Nanobody variants against a Mesorhizobium DUF6894 protein

The target was a DUF6894 domain-containing protein from Mesorhizobium sp.

Target sequence: MPKYFFDFSDTGESSPDEAGTELASFEAAKAEAVRSLIEMTAEVPLGGTHRELTMSVRDESGRNLAQAVITFEVRVLD

Starting nanobody (VHH, 123 residues): EVQLVESGGGVVQPGGSLRLSCAASGFPFRISSMYWYRQAAGIERELIASISRYGRAFYVDSVKGRFTISRDNSENTMYLQMNSLRAEDTGLYYCTAREYDDDEIFGPSRRYWGQGTLVTVSS

Modelled complex:
């Protein structure tokens, strides 16, 4: 099976995946990136008024294939 | 009946090592994400490491390079190898699991907690 790497970032602070995961397809890798990103939002503190969290899918050659993104923003209204 | 049982805690000198284990039962371990949380006295529990069902590890900066999380799905057990321990690592270490429905990416999850194992780093 192809191997994919899932690199997490939080507002520019990167956490690269060095181990990788064998998955049946790129579609499976995209789904795993989304699930992993959502799981991480439940575990890390989400302070501040603006945040950008990403989970990027990378292949064995080091090529970035896809990126899941969650952003949130708190706006104070007049 | 869900059980998460931590073991391997103890007293160790600064610079020393410990290996924590978390034996799991009563839920589908193989498809669950697993986590180690730490609680120092008077402080809220904090995430220190996570491992996905496929073995992708994440570490907070304070333990990165010193701690290694792993899992053995055939033994329903998660591990935390702790090296280069510091006084600041003293605390109660909790094993926890989050179970998701395989058919729903955004579906509800269930959270299970262990009782904790105490790690004391002192000279």
């Amino acid at each position: 099976m192809p191997k994919y790497f899932f690199d997490f970032s939080d507002t520019g602070e990167s956490s690269p995946d060095e181990a990788g995961t064998e998955l049946a397809s790129f579609e499976a890798a995209k789904a795993e990136a989304v699930r992993s990103l959502i799981e991480m939002t439940a575990e890390v503190p989400l302070g501040g008024t603006h945040r950008e969290l990403t989970m990027s899918v990378r292949d064995e050659s080091g090529r970035n294939l896809a990126q899941a993104v969650i952003t949130f923003e708190v706006r104070v209204l007049d | 009946e869900v059980q998460l049982v931590e073991s391997g805690g103890g007293v160790v000198q600064p610079g020393g090592s410990l290996r924590l284990s978390c034996a799991a039962s009563g839920f589908p371990f193989r498809i669950s994400s697993m986590y180690w949380y730490r609680q120092a006295a008077g402080i809220e529990r904090e995430l220190i490491a996570s491992i996905s069902r496929y073995g992708r590890a994440f570490y907070v900066d304070s333990v990165k390079g010193r701690f290694t999380i792993s899992r053995d799905n055939s033994e329903n057990t998660m591990y935390l190898q702790m090296n280069s321990l510091r006084a600041e690592d003293t605390g109660l270490y909790y094993c926890t699991a989050r179970e998701y429905d395989d058919d729903e990416i955004f579906g509800p999850s269930r959270r299970y907690w262990g009782q904790g194992t105490l790690v004391t780093v002192s000279s």

The site on the target combined a helical surface (Glu32, Arg35, Ser36, Ile38, Glu39, Met40, Ala42, Glu43) with strand residues (Phe6, Phe8, Ser14, Ser15, Met55) and loop residues (Pro16, Ala19, Thr21, Leu23). All structures and binding outcomes here were predicted by a model, not measured. Numbering is sequential along each chain and follows no antibody scheme. Each step mutated the current lead, the best design up to that point.

Step 1. E104D shortened an acidic CDR3 residue that had no stable contact with the target. Predicted affinity increased greatly, and the variant became the current lead. Asp104 made no stable contact either, and the only new feature was binder Asp61 lying near the similarly charged target Glu13. The contacts did not explain the gain.

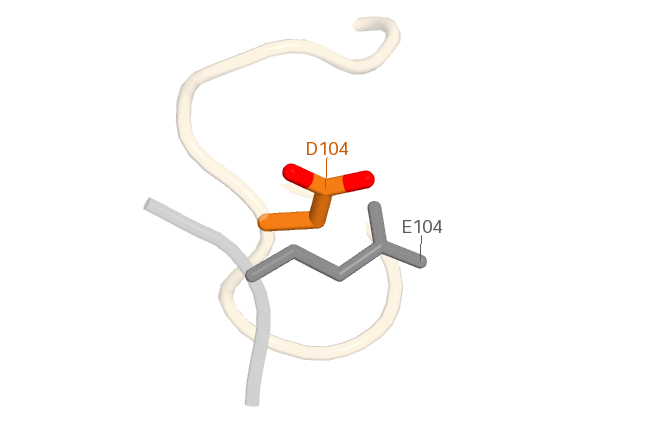
E104D, with the old side chain gray and the new one orange; target residues, blue in other close-ups, are too distant to be drawn. Here and below, any dashes link polar atoms that lie close in one sampled model; only those that persist from model to model count as bonds in the text.

Step 2. Y35K+F58W changed CDR1 Tyr35, which rested against target Glu43, and CDR2 Phe58, which lay on target Phe8, Ser15 and Met40. The pair underperformed badly in silico and was dropped. The complex could not be modelled reliably, so there were no new contacts to interpret, and neither mutation could be blamed alone.

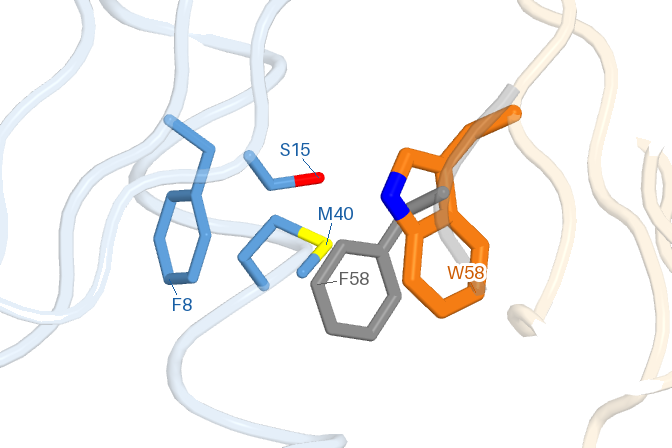
F58W beside target Phe8, Ser15 and Met40.

Step 3. F58T put a small polar side chain in place of the same ring on target Phe8, Ser15 and Met40. Predicted affinity decreased, so Phe58 stayed. Thr58 still reached Phe8 and Met40, but probably covered this hydrophobic patch less well than the flat ring had.

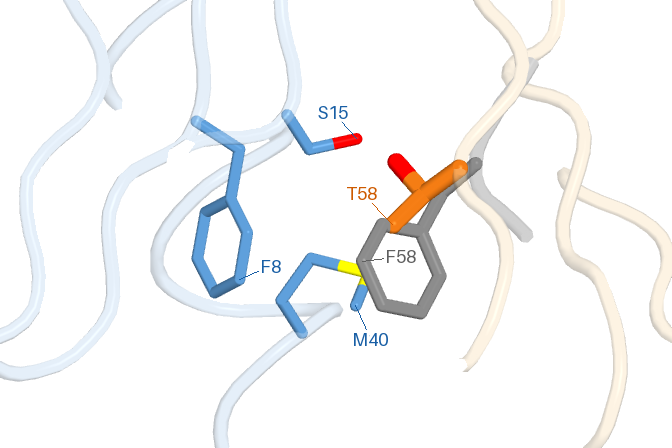
F58T beside target Phe8, Ser15 and Met40.

Step 4. R56H+A57T altered two neighbours in CDR2. Arg56 had hydrogen-bonded to the backbone of target Phe6 and Ser15 and leaned on Phe6 and Asp17, while Ala57 had no lasting contact. The variant outperformed the current lead in silico, and both mutations were carried forward. His56 sat against target Phe6 and Glu32 and hydrogen-bonded to Glu32 and Ser36, whereas Thr57 only grazed target Asp17 and Ala19. Binder Tyr54 and Asp103 gained backbone hydrogen bonds to target Thr21 and Arg35, respectively. The new polar links plausibly helped, although neither mutation was tested separately.

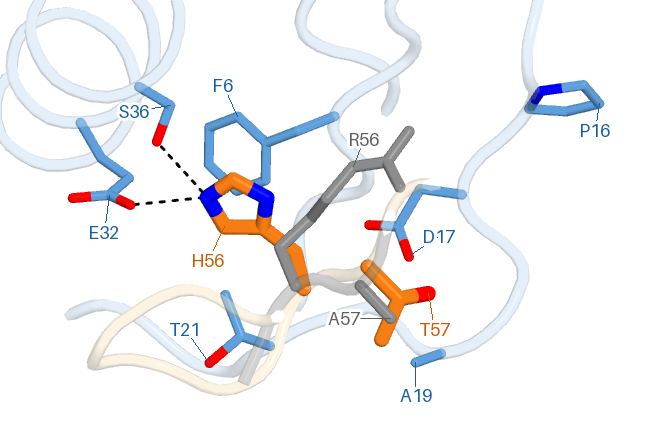
R56H+A57T among target Phe6, Asp17, Ala19, Glu32 and Ser36.

Step 5. G55F+T57M enlarged two CDR2 residues at the rim, where Gly55 brushed target Ala19 and Thr57 brushed Asp17 and Ala19. A large decrease in predicted affinity ruled the pair out. Phe55 and Met57 made only glancing contact with target Thr21 and Ala19, respectively. Binder His56 reached target Met55 but lost its hydrogen bond to Glu32, and binder Tyr54 lost its backbone bond to Thr21. The added bulk, or the loss of a flexible glycine, may have distorted the loop.

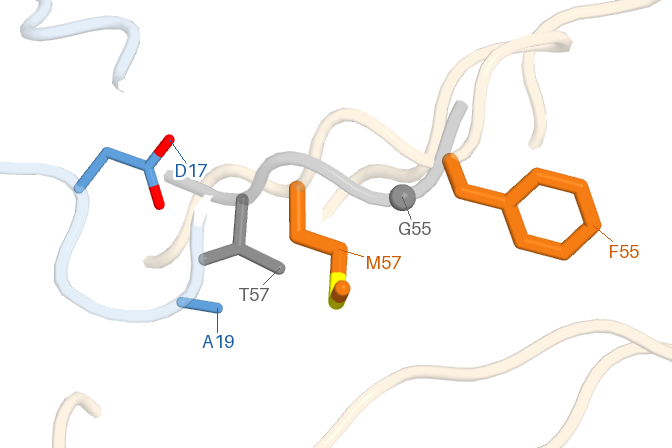
G55F+T57M near target Asp17 and Ala19.

Step 6. S33T added a methyl group to a CDR1 serine that hydrogen-bonded to target Glu39. Predicted affinity increased, making this variant the current lead. Thr33 kept the bond. Elsewhere, binder Ser52 and Lys64 gained hydrogen bonds to target Glu32 and the Pro16 backbone, respectively, and His56 met target Met55. Binder Tyr54 let go of target Thr21, and Phe58 of target Ser15. The branched side chain may have steadied the hydroxyl and subtly reseated CDR2.

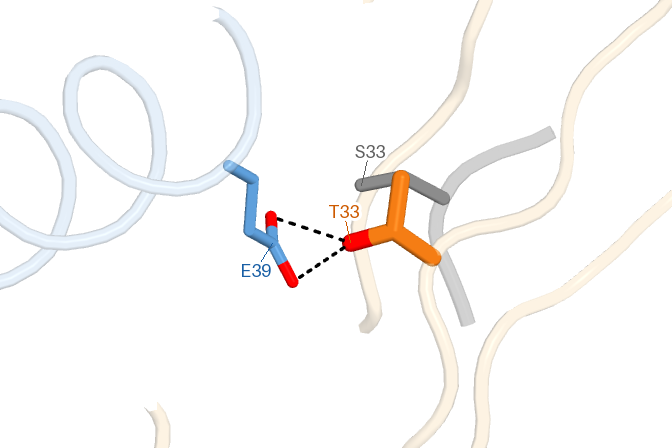
S33T beside target Glu39.

Step 7. I105W+F106Y changed CDR3 where Ile105 lay across target Arg35, Ile38 and Glu39, and Phe106 touched Ile38. In silico, the variant underperformed by a wide margin and was set aside. Trp105 contacted target Val34, Arg35 and Ile38, but Tyr106 found no consistent partner, and binder Asp103 lost the salt bridge it had made with Arg35. Either the bulky indole or the added hydroxyl could have unsettled the loop on the helix.

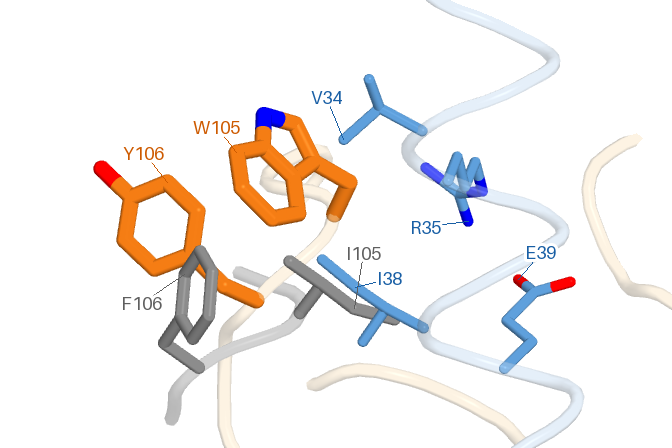
I105W+F106Y with target Val34, Arg35, Ile38 and Glu39.

Step 8. I105P replaced only the isoleucine that lay on target Arg35, Ile38 and Glu39. Predicted affinity was essentially unchanged, and the current lead stood. Pro105 retained Arg35 and Ile38, while binder Tyr100 settled on target Glu39, Arg98 met target Ala42, and the Tyr59 backbone bonded to target Ser15. These additions may have offset proline's shorter reach.

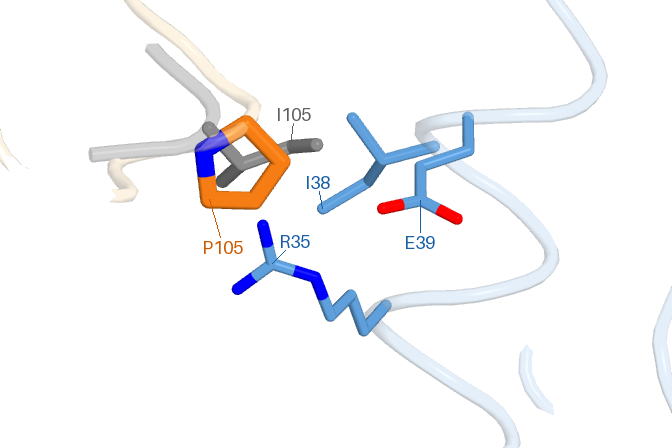
I105P with target Arg35, Ile38 and Glu39.

Step 9. R53K exchanged one basic residue for another at a CDR2 position close to the positive charge of target Arg35. Predicted affinity decreased sharply, so Arg53 was kept. Lys53 formed a salt bridge with target Glu32 while remaining near Arg35. That apparently favourable contact left the loss unexplained.

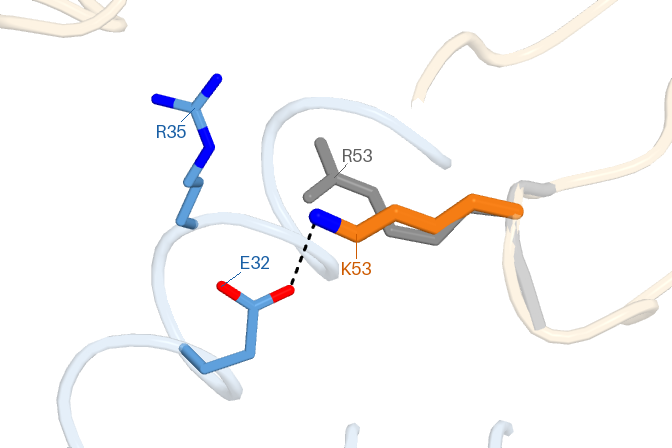
R53K near target Glu32 and Arg35, with the old binder laid onto the new pose.

Step 10. T33G removed the CDR1 side chain that hydrogen-bonded to target Glu39. The variant strongly underperformed in silico and was discarded. Gly33 had no stable contact, binder His56 lost target Thr21 and Met55, and Lys64 lost a hydrogen bond to target Ser15. New contacts appeared, including a salt bridge from binder Arg53 to target Glu32. The hydroxyl shared by serine and threonine probably helped to hold the binder in register.

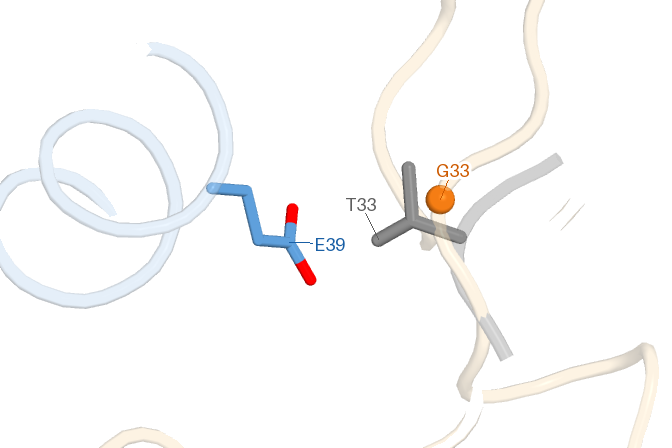
T33G beside target Glu39.

Step 11. I105Q introduced an amide where isoleucine rested on target Arg35, Ile38 and Glu39. It performed about level with the current lead in silico and was not adopted. Gln105 kept all three partners and added a hydrogen bond to Glu39. A few contacts formed elsewhere, but binder Asp103 lost its salt bridge to Arg35, so gains and losses may have cancelled.

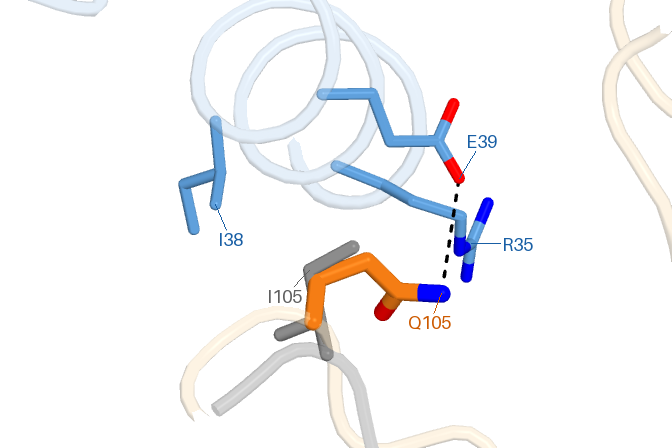
I105Q with target Arg35, Ile38 and Glu39.

Step 12. Y35K+R111H changed two binder residues facing target Glu43: Tyr35, which rested against it, and CDR3 Arg111, which formed a salt bridge with it. Predicted affinity decreased steeply, and neither mutation was kept. As with the earlier Lys35 variant, no reliable binding pose emerged. This cast suspicion on Y35K, but it was never tested alone, and a mostly neutral histidine would also be expected to weaken the salt bridge.

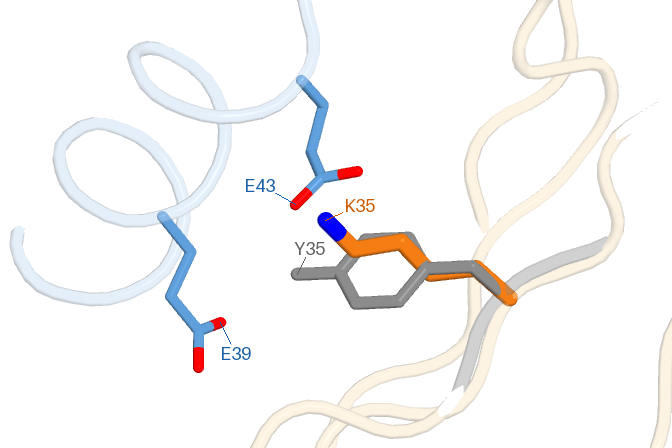
Y35K near target Glu39 and Glu43, with the variant laid onto the earlier design's pose.

Step 13. Y100F took the hydroxyl off a CDR3 tyrosine that only skimmed target Arg35 and Glu39. The variant underperformed markedly in silico, leaving Tyr100 in place. Phe100 skimmed the same residues, and binder His56 lost contact with target Thr21. So small a change in contacts did not account for the size of the effect.

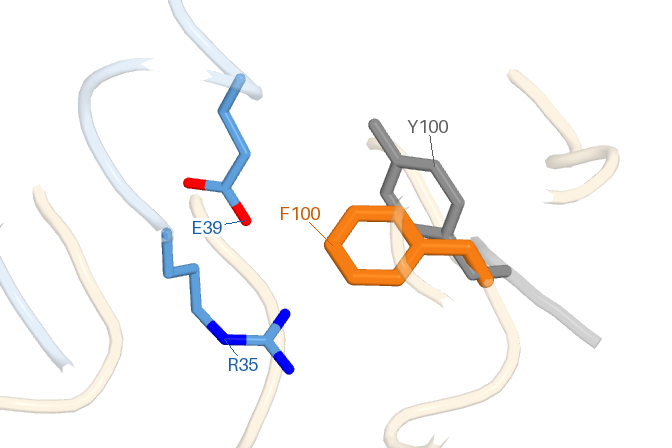
Y100F near target Arg35 and Glu39.

Step 14. Y54G removed the CDR2 ring that lay against target Leu23. Predicted affinity decreased greatly, and the mutation was rejected. Gly54 only grazed target Thr21 and Glu32, although the backbone of binder Tyr59 gained a bond to target Ser15. Lost hydrophobic contact and a looser loop were both plausible causes.

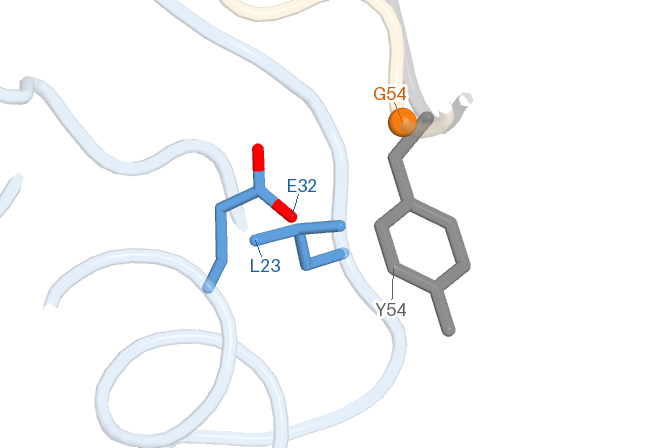
Y54G near target Leu23 and Glu32.

Step 15. F58L substituted an aliphatic side chain for the ring on target Phe8 and Met40. It heavily underperformed the current lead in silico and was dropped. Leu58 touched target Phe8, Asp10 and Met40, but the binder shifted. Its Arg53 paired with target Glu32, while Ser52 lost its bond to that residue and Tyr54 left target Leu23. Since leucine fared poorly as well as threonine, the patch seemed to favour phenylalanine's shape over hydrophobicity alone.

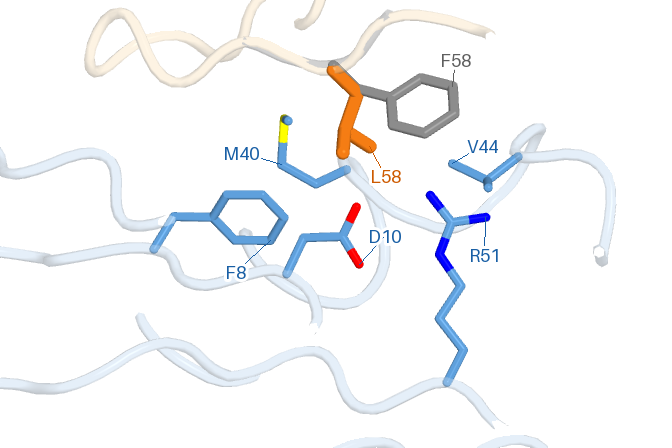
F58L among target Phe8, Asp10, Met40, Val44 and Arg51, with the old binder laid onto the new pose.

Step 16. Y54Q placed a flexible polar side chain where tyrosine met target Leu23. The result was a large decrease in predicted affinity, and Tyr54 stayed. In a shifted pose, Gln54 contacted target Phe6 and hydrogen-bonded to Glu32 and Ser36, all partners of binder His56 in the current lead. His56 lost target Phe6 and Thr21, while binder Arg53 formed salt bridges with target Glu32 and Glu39. Together with the glycine result, this suggested that the ring on Leu23 was worth more than the new polar bonds.

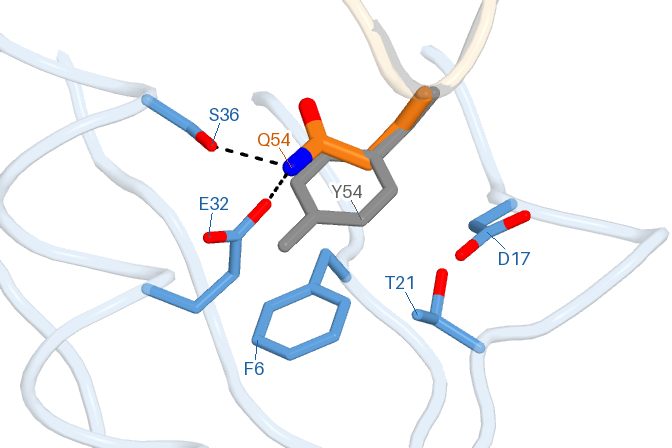
Y54Q among target Phe6, Asp17, Thr21, Glu32 and Ser36, with the old binder laid onto the new pose.

Step 17. H56F replaced the imidazole that nestled among target Phe6, Thr21, Glu32 and Met55 and hydrogen-bonded to Glu32 and Ser36. The variant underperformed severely in silico and was not retained. Phe56 touched only target Phe6 and Ser36 and made no hydrogen bonds. This partly polar pocket probably needed the ring nitrogens as well as a flat surface.

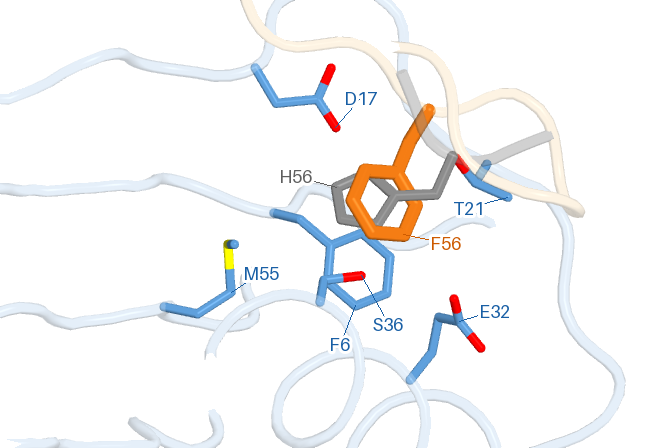
H56F among target Phe6, Thr21, Glu32, Ser36 and Met55.

Step 18. T57W put an indole where threonine lightly touched target Ala19. Predicted affinity decreased substantially, and the current lead remained. Trp57 lay on target Glu18 and bonded through its backbone to Ser15. However, binder Ser52 and Lys64 lost their hydrogen bonds to target Glu32 and Ser15, and His56 lost target Thr21. A large residue here may have gained its own contacts at its neighbours' expense.

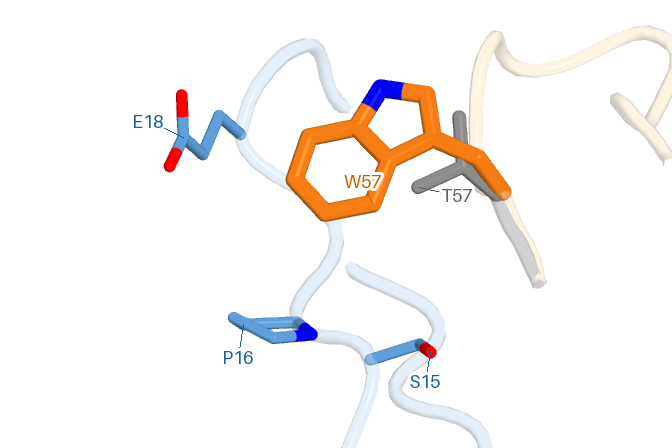
T57W near target Ser15, Pro16 and Glu18, with the old binder laid onto the new pose.

The best design overall was the step 6 variant, carrying S33T+R56H+A57T+E104D. It far outperformed the starting nanobody in silico, and its interface was predicted with confidence.

Final sequence: EVQLVESGGGVVQPGGSLRLSCAASGFPFRISTMYWYRQAAGIERELIASISRYGHTFYVDSVKGRFTISRDNSENTMYLQMNSLRAEDTGLYYCTAREYDDDDIFGPSRRYWGQGTLVTVSS

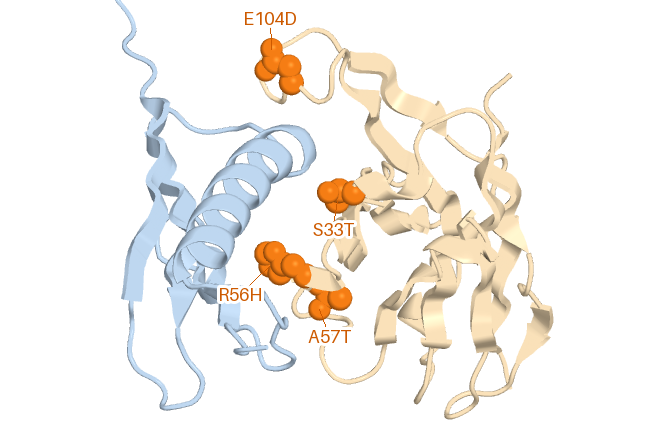
The final complex, with the target pale blue, the binder pale orange and the side chains that differ from the start as orange spheres.

Against this target, the predictions favoured a binder whose CDR2 matched three rings to three surfaces: Tyr54 on target Leu23, Phe58 on target Phe8 and Met40, and the polar His56 beside target Phe6, hydrogen-bonding to Glu32 and Ser36. In CDR1, they favoured a small hydroxyl side chain at position 33 to bond with target Glu39, with threonine ahead of serine. Binder Tyr35, Tyr37 and Arg111 surrounded target Glu43, Asp103 paired with target Arg35, and Phe106 covered target Ile38, although none of these was tested singly. Binder position 105 was tolerant, with isoleucine, proline and glutamine about equal. Arg53, Tyr100 and Asp104 were strongly preferred in the binder over close chemical relatives, for reasons the contacts did not reveal.

The predictions argued against removing the CDR2 rings or the hydroxyl at binder position 33, and against bulk at position 57. They also disfavoured the paired mutations that enlarged positions 55 and 57 or 105 and 106, and both pairs containing Lys35. An extra salt bridge or hydrogen bond was no guarantee of higher predicted affinity, especially when the pose shifted and existing CDR2 contacts were lost.